Point mutations in a minibinder against a CopC family protein

A hydrophobic leucine on a β-strand marks this binding site, in a stretch of chain otherwise rich in charged and polar residues. The target is a copper resistance CopC family protein from Steroidobacteraceae, and the binder is a helical design of 64 residues.

Target sequence: MSTRMLAALVMTFIATAAMAHSTLKSTVPPSDSVLSASPPEVVINFNEPARLVSVIVARAGAPERKLQFTPVAESTTFNVAAPALENGRNEIKWRALSKDGHPISGTIVIVVKPAAATPKSP

Starting binder: DEDRRRFRRLMREFLREIRRYYGRDSEEFYDLFEIFNAIRNYGRRNVEEAIEAAEWMIEYIRSQ

Predicted complex (target, then binder):
């Protein structure tokens, strides 16, 4: 009688996973920004405290470049000073740990496009 | 269980790297040890992601 009811209860436990995770709240500059020059810093904001582990710049056809930041410490905000982004498309790839040790990562796309002398005329 | 053996090996390696900070910078040492405990606890729920976290921390320490 009750054996079949117990089997049904066990099957329902597989359907849910509640994950406590820090998510990216915002960046400054926002991803997909087009700027006339490299920004003086990149700010990474999280919804919950996280620990920033690495930040690198990737460009097509070039080796990845590590950026310096404050040593790993739990915070909702991290400033990455003087990224020195080159002209063109830059991918800033970050890695962090949430408070519970969950790895999280993301990419910020920044295009540096120096002001052109002659804009295209319609 | 290959993932569990790899995780245990990585956590021993991580702890070894943390111990190199002992006596050099006590604040950094305790911060790293807190991260070690968080990853160990997370590994009980998701060993594959905990392996990734441990690898990131070992790489981080060695790059300092």
């Amino acid at each position: 009688m009750s054996t079949r009811m117990l089997a049904a209860l066990v099957m329902t436990f597989i359907a849910t996973a509640a994950m406590a995770h820090s998510t990216l709240k915002s960046t400054v500059p926002p991803s997909d920004s087009v700027l006339s020059a490299s920004p003086p810093e990149v700010v990474i904001n999280f919804n919950e405290p996280a620990r920033l582990v690495s930040v690198i710049v990737a460009r097509a056809g070039a080796p990845e470049r590590k950026l310096q930041f404050t040593p790993v410490a739990e915070s909702t905000t991290f400033n990455v000073a003087a990224p020195a982004l080159e002209n063109g498309r830059n991918e800033i790839k970050w890695r962090a740990l949430s408070k519970d040790g969950h790895p999280i990562s993301g990419t910020i796309v920044i295009v540096v496009k120096p002001a052109a002398a002659t804009p295209k005329s319609p | 269980d290959e993932d569990r053996r790899r995780f245990r090996r990585l956590m021993r390696e991580f702890l070894r790297e943390i111990r190199r900070y002992y006596g050099r910078d006590s604040e950094e040492f305790y911060d790293l040890f807190e991260i070690f405990n968080a990853i160990r606890n997370y590994g009980r729920r998701n060993v594959e992601e905990a392996i990734e976290a441990a690898e990131w921390m070992i790489e981080y320490i060695r790059s300092q």

All structures and all effects of mutation described here are computed, not measured.

At the start, the target's Leu97 meets the binder's Ile39 from helix 2 and its Trp56 and Met57 from helix 3. Further out, binder Arg45 pairs with target Asp100, and binder Glu59 with target Arg95. Every mutation is made in the binder and compared with the baseline, the best design up to that point.

Mutant 1. Binding is modelled for phenylalanine in place of Ile39, which hurts it severely. Isoleucine rests against target Leu97, whereas the mutant has no reliable placement on the target. The ring is also hydrophobic, so its size or shape may be the difficulty.

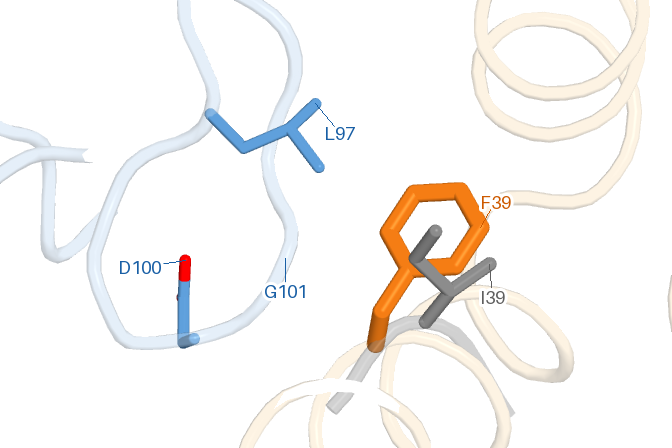
Phenylalanine (orange) in place of Ile39 (gray), overlaid on the baseline pose near target Leu97, Asp100 and Gly101 (blue). Only one of the repeated predictions is pictured each time, with dashes for its possible hydrogen bonds; the discussion ignores those that don't recur across predictions.

Mutant 2. The expectation is that histidine in place of Ile39 greatly weakens binding. Again no dependable complex emerges. A polar ring is a poor chemical match for target Leu97, and the two results together suggest that this space suits a branched aliphatic side chain.

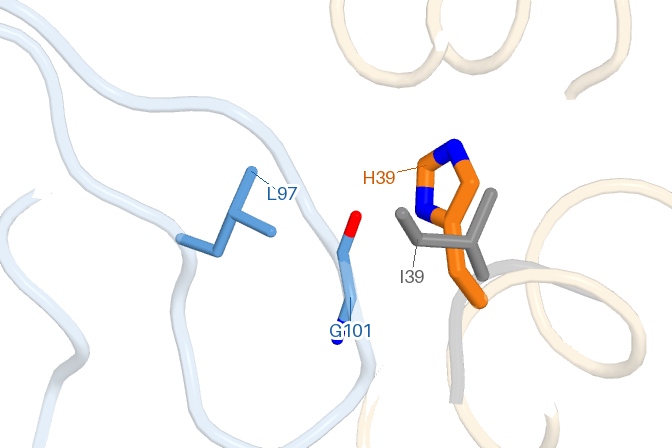
Histidine in place of Ile39, overlaid on the baseline pose near target Leu97 and Gly101.

Mutant 3. The predicted outcome of glutamine in place of Trp56 is a strongly destabilized complex. The indole spans target Arg95, Leu97, Pro103 and Ile104, a surface that a narrow amide probably cannot cover. The mutant's position on the target is uncertain.

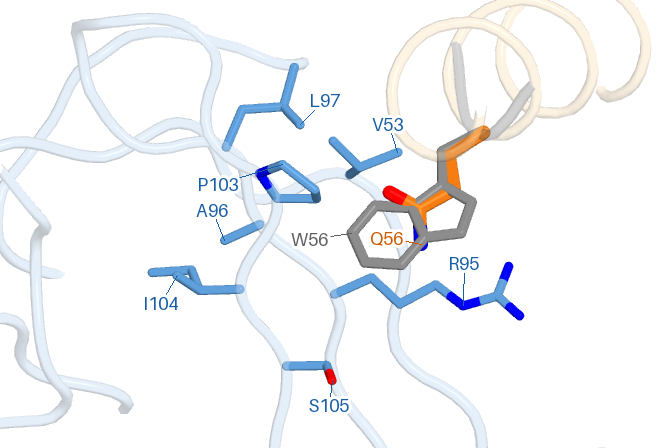
Glutamine in place of Trp56, overlaid on the baseline pose with target Arg95, Leu97, Pro103 and Ile104.

Mutant 4. Binding is modelled for glutamate in place of Ala38, which hurts it. Both side chains only graze the target loop around Lys99 and Asp100, and binder Ser63 loses its hydrogen bond to target Lys66. The carboxylate finds no partner and may be repelled by Asp100.

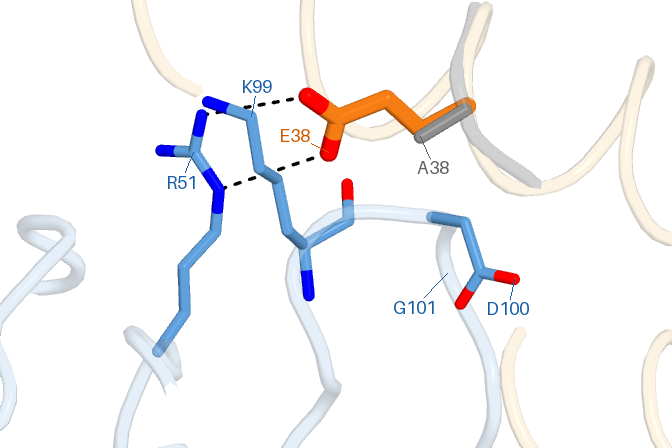
Glutamate in place of Ala38, beside target Lys99, Asp100 and Gly101.

Mutant 5. Leucine in place of Met57 is expected to weaken binding sharply. Methionine lies across target Val53 and Leu97, but the mutant cannot be placed with confidence. Since both residues are hydrophobic, the longer, unbranched chain may simply fit better.

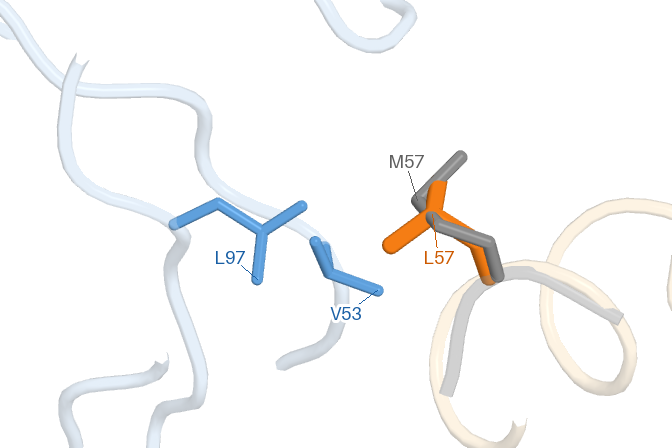
Leucine in place of Met57, overlaid on the baseline pose with target Val53 and Leu97.

Mutant 6. The predicted outcome of leucine in place of Tyr42, tryptophan in place of both Glu52 and Ser63, and asparagine in place of Trp56 is a far less stable complex. No trustworthy pose remains. Removing Trp56 is a plausible cause, given mutant 3, but Tyr42's contacts with target Asp100 to His102 and Ser63's bond to target Lys66 are also at stake.

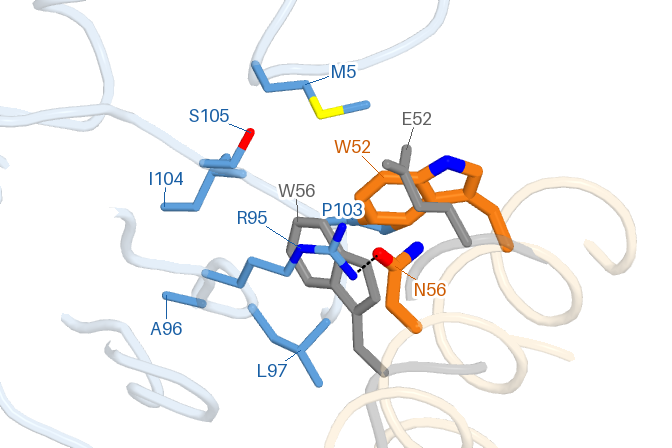
Asparagine in place of Trp56 and tryptophan in place of Glu52, with target residues including Arg95, Leu97 and Pro103.

Mutant 7. Binding is modelled for methionine in place of Glu49, which hurts it badly. Glutamate hydrogen-bonds to target His102 and touches Pro103, while the mutant has no well-defined docking position. Methionine is a poor hydrogen-bond acceptor, so a polar group may be preferred here.

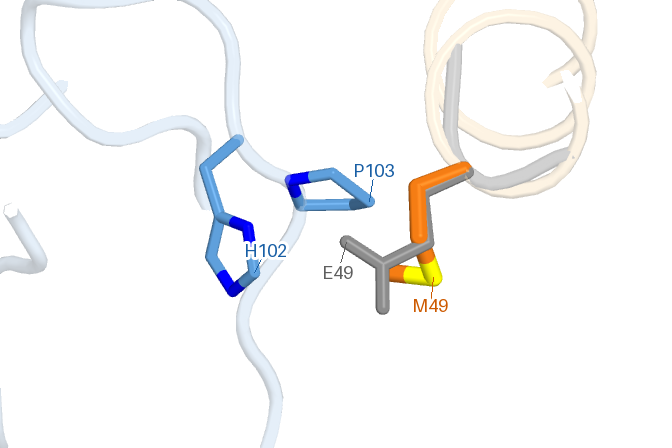
Methionine in place of Glu49, overlaid on the baseline pose with target His102 and Pro103.

Mutant 8. The expectation is that glutamate in place of Trp56 greatly weakens binding. A carboxylate could in principle pair with target Arg95, yet no reliable complex results. The broad nonpolar contact of the indole appears to matter more.

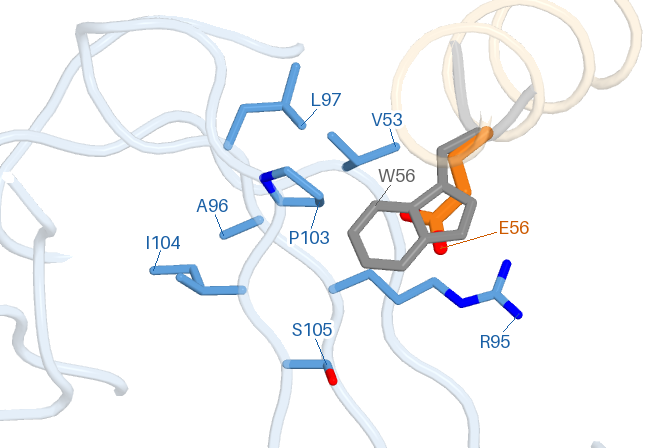
Glutamate in place of Trp56, overlaid on the baseline pose with target Arg95, Leu97, Pro103 and Ile104.

Mutant 9. The predicted outcome of isoleucine in place of Glu34 is a large loss of complex stability, with the pose left uncertain. This helix 2 glutamate has no consistent contact with the target, so the contacts do not explain the result.

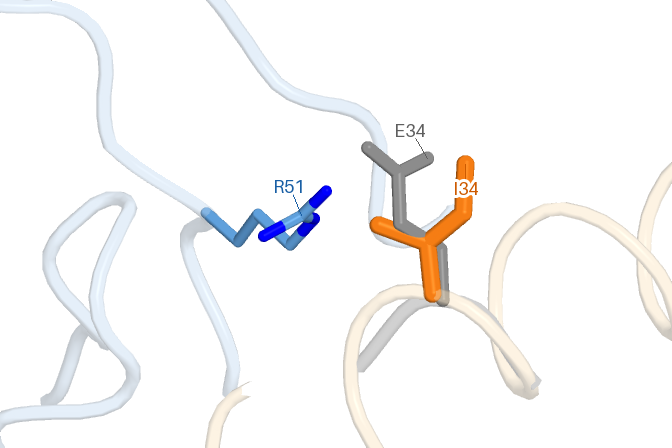
Isoleucine in place of Glu34, overlaid on the baseline pose near target Arg51.

Mutant 10. Binding is modelled for leucine in place of Ser63, which neither helps nor hurts appreciably. At the end of helix 3, a hydrogen bond to target Lys66 gives way to packing against the same lysine. Smaller gains and losses elsewhere seem to balance, and serine stays.

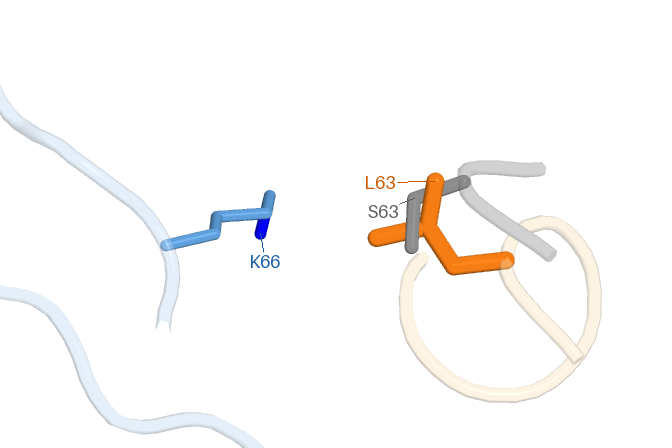
Leucine in place of Ser63, beside target Lys66.

Mutant 11. Aspartate in place of Trp56 is expected to weaken binding severely. The mutant again lacks a credible pose. Like glutamine and glutamate, this short, polar side chain presumably leaves target Leu97 and Pro103 poorly covered.

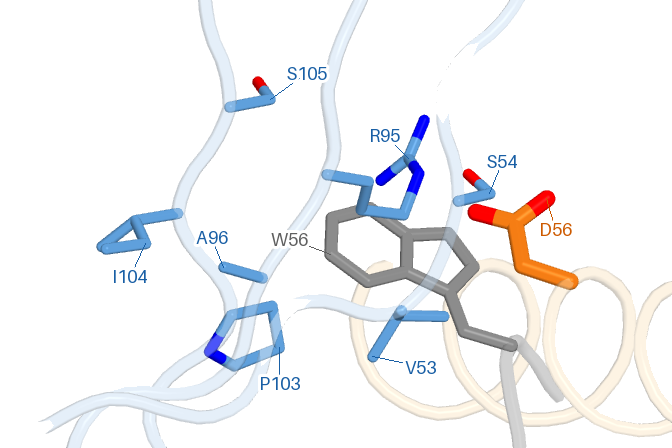
Aspartate in place of Trp56, with target residues including Arg95, Pro103 and Ile104.

Mutant 12. The predicted outcome of methionine in place of Phe33 is a more stable complex. Neither helix 2 side chain makes lasting contact with the target, and binder Ile39 and Met57 actually lose their respective contacts with target Leu97 and Val53. The contacts offer no explanation for the gain. This mutant becomes the baseline.

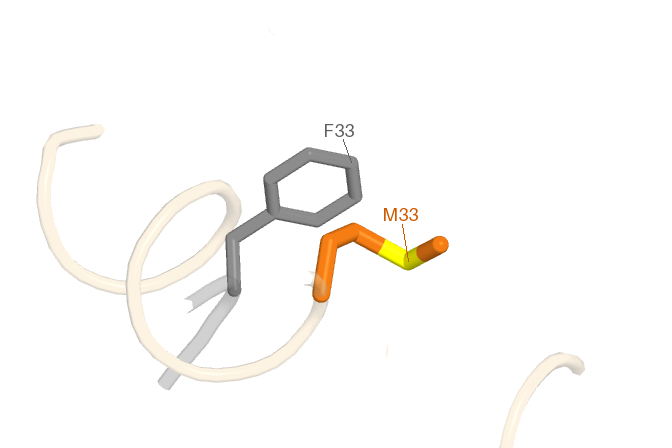
Methionine in place of Phe33, with no target residue near enough to be drawn.

Mutant 13. Binding is modelled for arginine in place of Ala38, which helps it. Alanine now rests against target Asp100, whereas arginine forms a salt bridge with target Glu74, lies along Lys99 and hydrogen-bonds to its backbone. These interactions apparently outweigh the lysine's nearby positive charge, and the contrast with mutant 4 suggests a preference for a long, basic residue. The Ile39 and Met57 contacts lost in mutant 12 also return. Arg38 joins Met33 in the baseline.

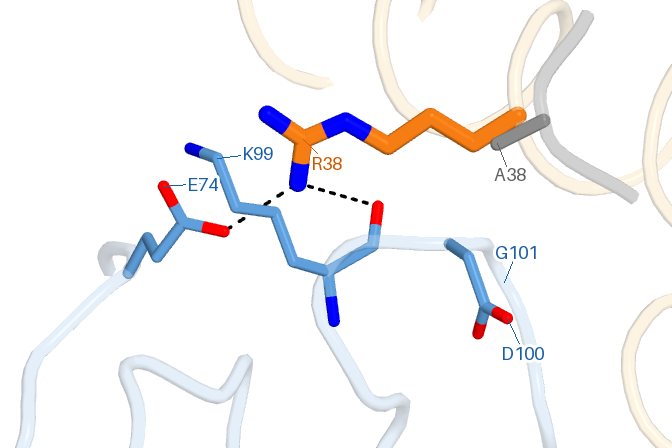
Arginine in place of Ala38, with target Glu74, Lys99, Asp100 and Gly101.

Mutant 14. The expectation is that serine in place of Asp1, asparagine in place of Tyr21, arginine in place of Gly23 and glutamate in place of Asp31 together strengthen binding. Only position 31, on helix 2, gains a steady contact: the longer glutamate reaches target Arg51 and forms a salt bridge. That arginine also gains a hydrogen bond from binder Tyr60 while losing contact with binder Ile35. The bridge may contribute, but no mutation is tested alone, and all four enter the baseline.

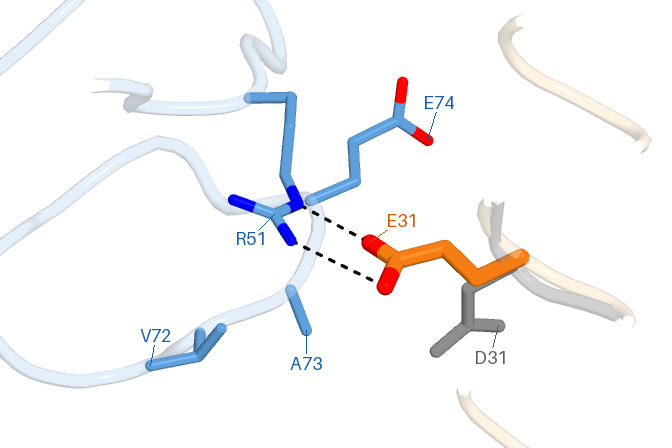
Glutamate in place of Asp31, with target Arg51, Val72, Ala73 and Glu74.

Mutant 15. The predicted outcome of leucine in place of Tyr42 is a complex of about the same stability. Tyrosine covers target Asp100, Gly101 and His102, while leucine reaches only His102. Binder Arg45 loses its bridge to Asp100, but binder Glu49 regains a hydrogen bond to His102, which may compensate. Tyrosine is retained.

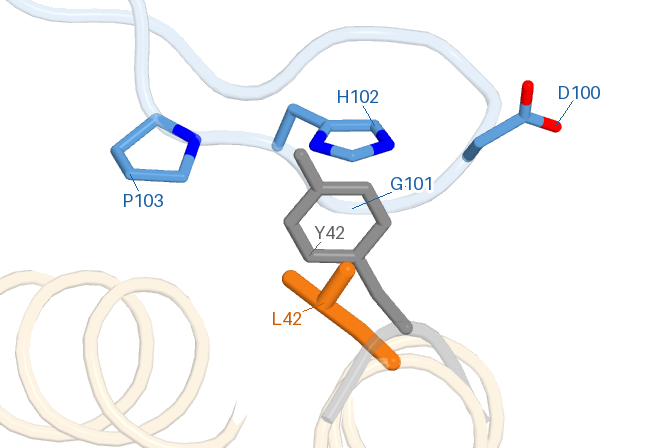
Leucine in place of Tyr42, beside target Asp100, Gly101, His102 and Pro103.

Mutant 16. Binding is modelled for methionine in place of Glu31, isoleucine in place of Met57, and asparagine in place of both Tyr42 and Tyr60, which together hurt it. Met31 exchanges the bridge to target Arg51 for contact with Glu74, and Ile57 shifts from target Val53 to Arg51 while keeping Leu97. Asn42 and Asn60 hydrogen-bond to the target backbone at Asp100 and Val53, respectively. Binder Arg45 and Glu59 also lose their salt bridges, and the new hydrogen bonds may not repay the lost charge pairing. No single mutation can be blamed.

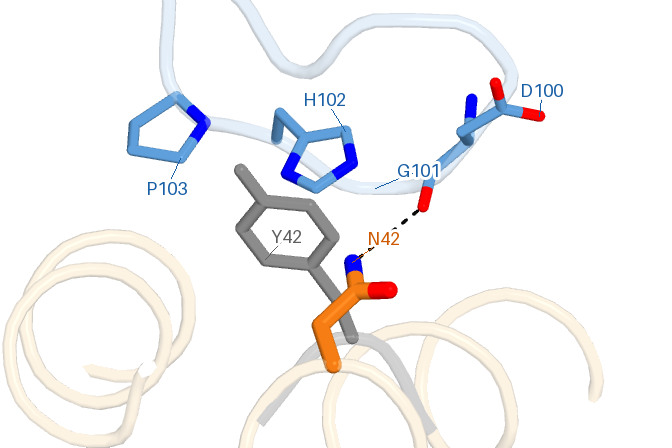
Asparagine in place of Tyr42, beside target Asp100, Gly101, His102 and Pro103.

Mutant 17. Histidine in place of Glu52 is expected to weaken binding. In the baseline this helix 3 glutamate leans against target Pro103, whereas histidine has no regular contact. Binder Tyr42 and Glu49 gain hydrogen bonds to target His102, but these apparently do not make up the difference.

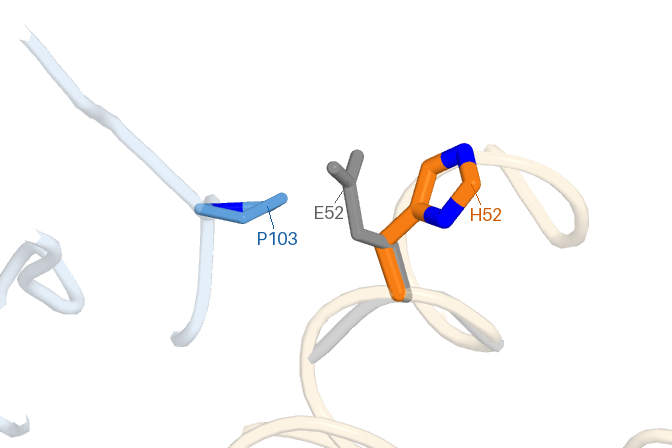
Histidine in place of Glu52, near target Pro103.

Mutant 18. The predicted outcome of lysine in place of both Glu31 and Arg45, tryptophan in place of Tyr60 and tyrosine in place of Gln64 is a much less stable complex. Lys31 sets a positive charge near target Arg51 and loses the bridge, and Lys45 no longer holds target Asp100. Trp60 keeps target Val53 and adds Pro71 but gives up the hydrogen bond to Arg51, while Tyr64 reaches target Phe69. The added aromatic contacts seem not to offset the polar losses, although the individual effects cannot be separated.

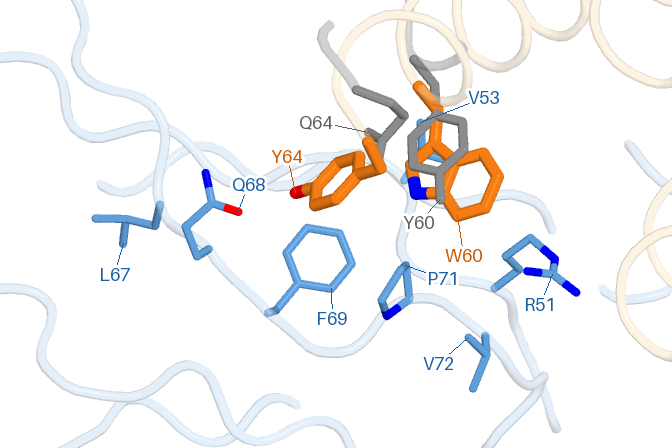
Tryptophan in place of Tyr60 and tyrosine in place of Gln64, with target residues including Arg51, Val53, Phe69 and Pro71.

The best design overall is mutant 14, which carries Ser1, Asn21, Arg23, Glu31, Met33 and Arg38. Its interface is modelled with confidence, and it is predicted to bind far better than the starting design.

Final binder: SEDRRRFRRLMREFLREIRRNYRRDSEEFYELMEIFNRIRNYGRRNVEEAIEAAEWMIEYIRSQ

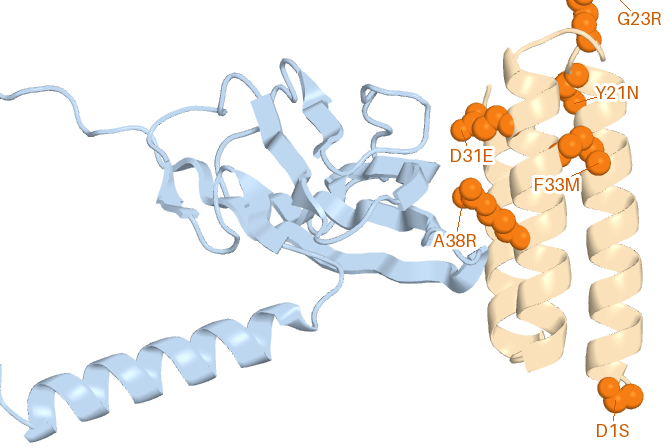
The final complex, with the target in pale blue, the binder in pale orange and the side chains that differ from the start as orange spheres.

Against this target, the predictions favor a closely fitted hydrophobic center: binder Trp56 over target Arg95, Pro103 and Ile104, with binder Ile39 and Met57 against target Leu97. They disfavor smaller polar or acidic residues at 56, rings at 39 and even leucine at 57.

Around that center, they favor long, complementary charges, above all binder Arg38 reaching target Glu74. The best design also pairs binder Glu31, Arg45 and Glu59 with target Arg51, Asp100 and Arg95, respectively, though these bridges are not tested singly. Binder positions 42 and 63 tolerate leucine, and methionine is preferred to phenylalanine at 33 for reasons that remain unclear. The predictions argue for keeping the binder's glutamates at 34, 49 and 52, and for avoiding an acid at 38 or combinations that trade salt bridges for extra packing.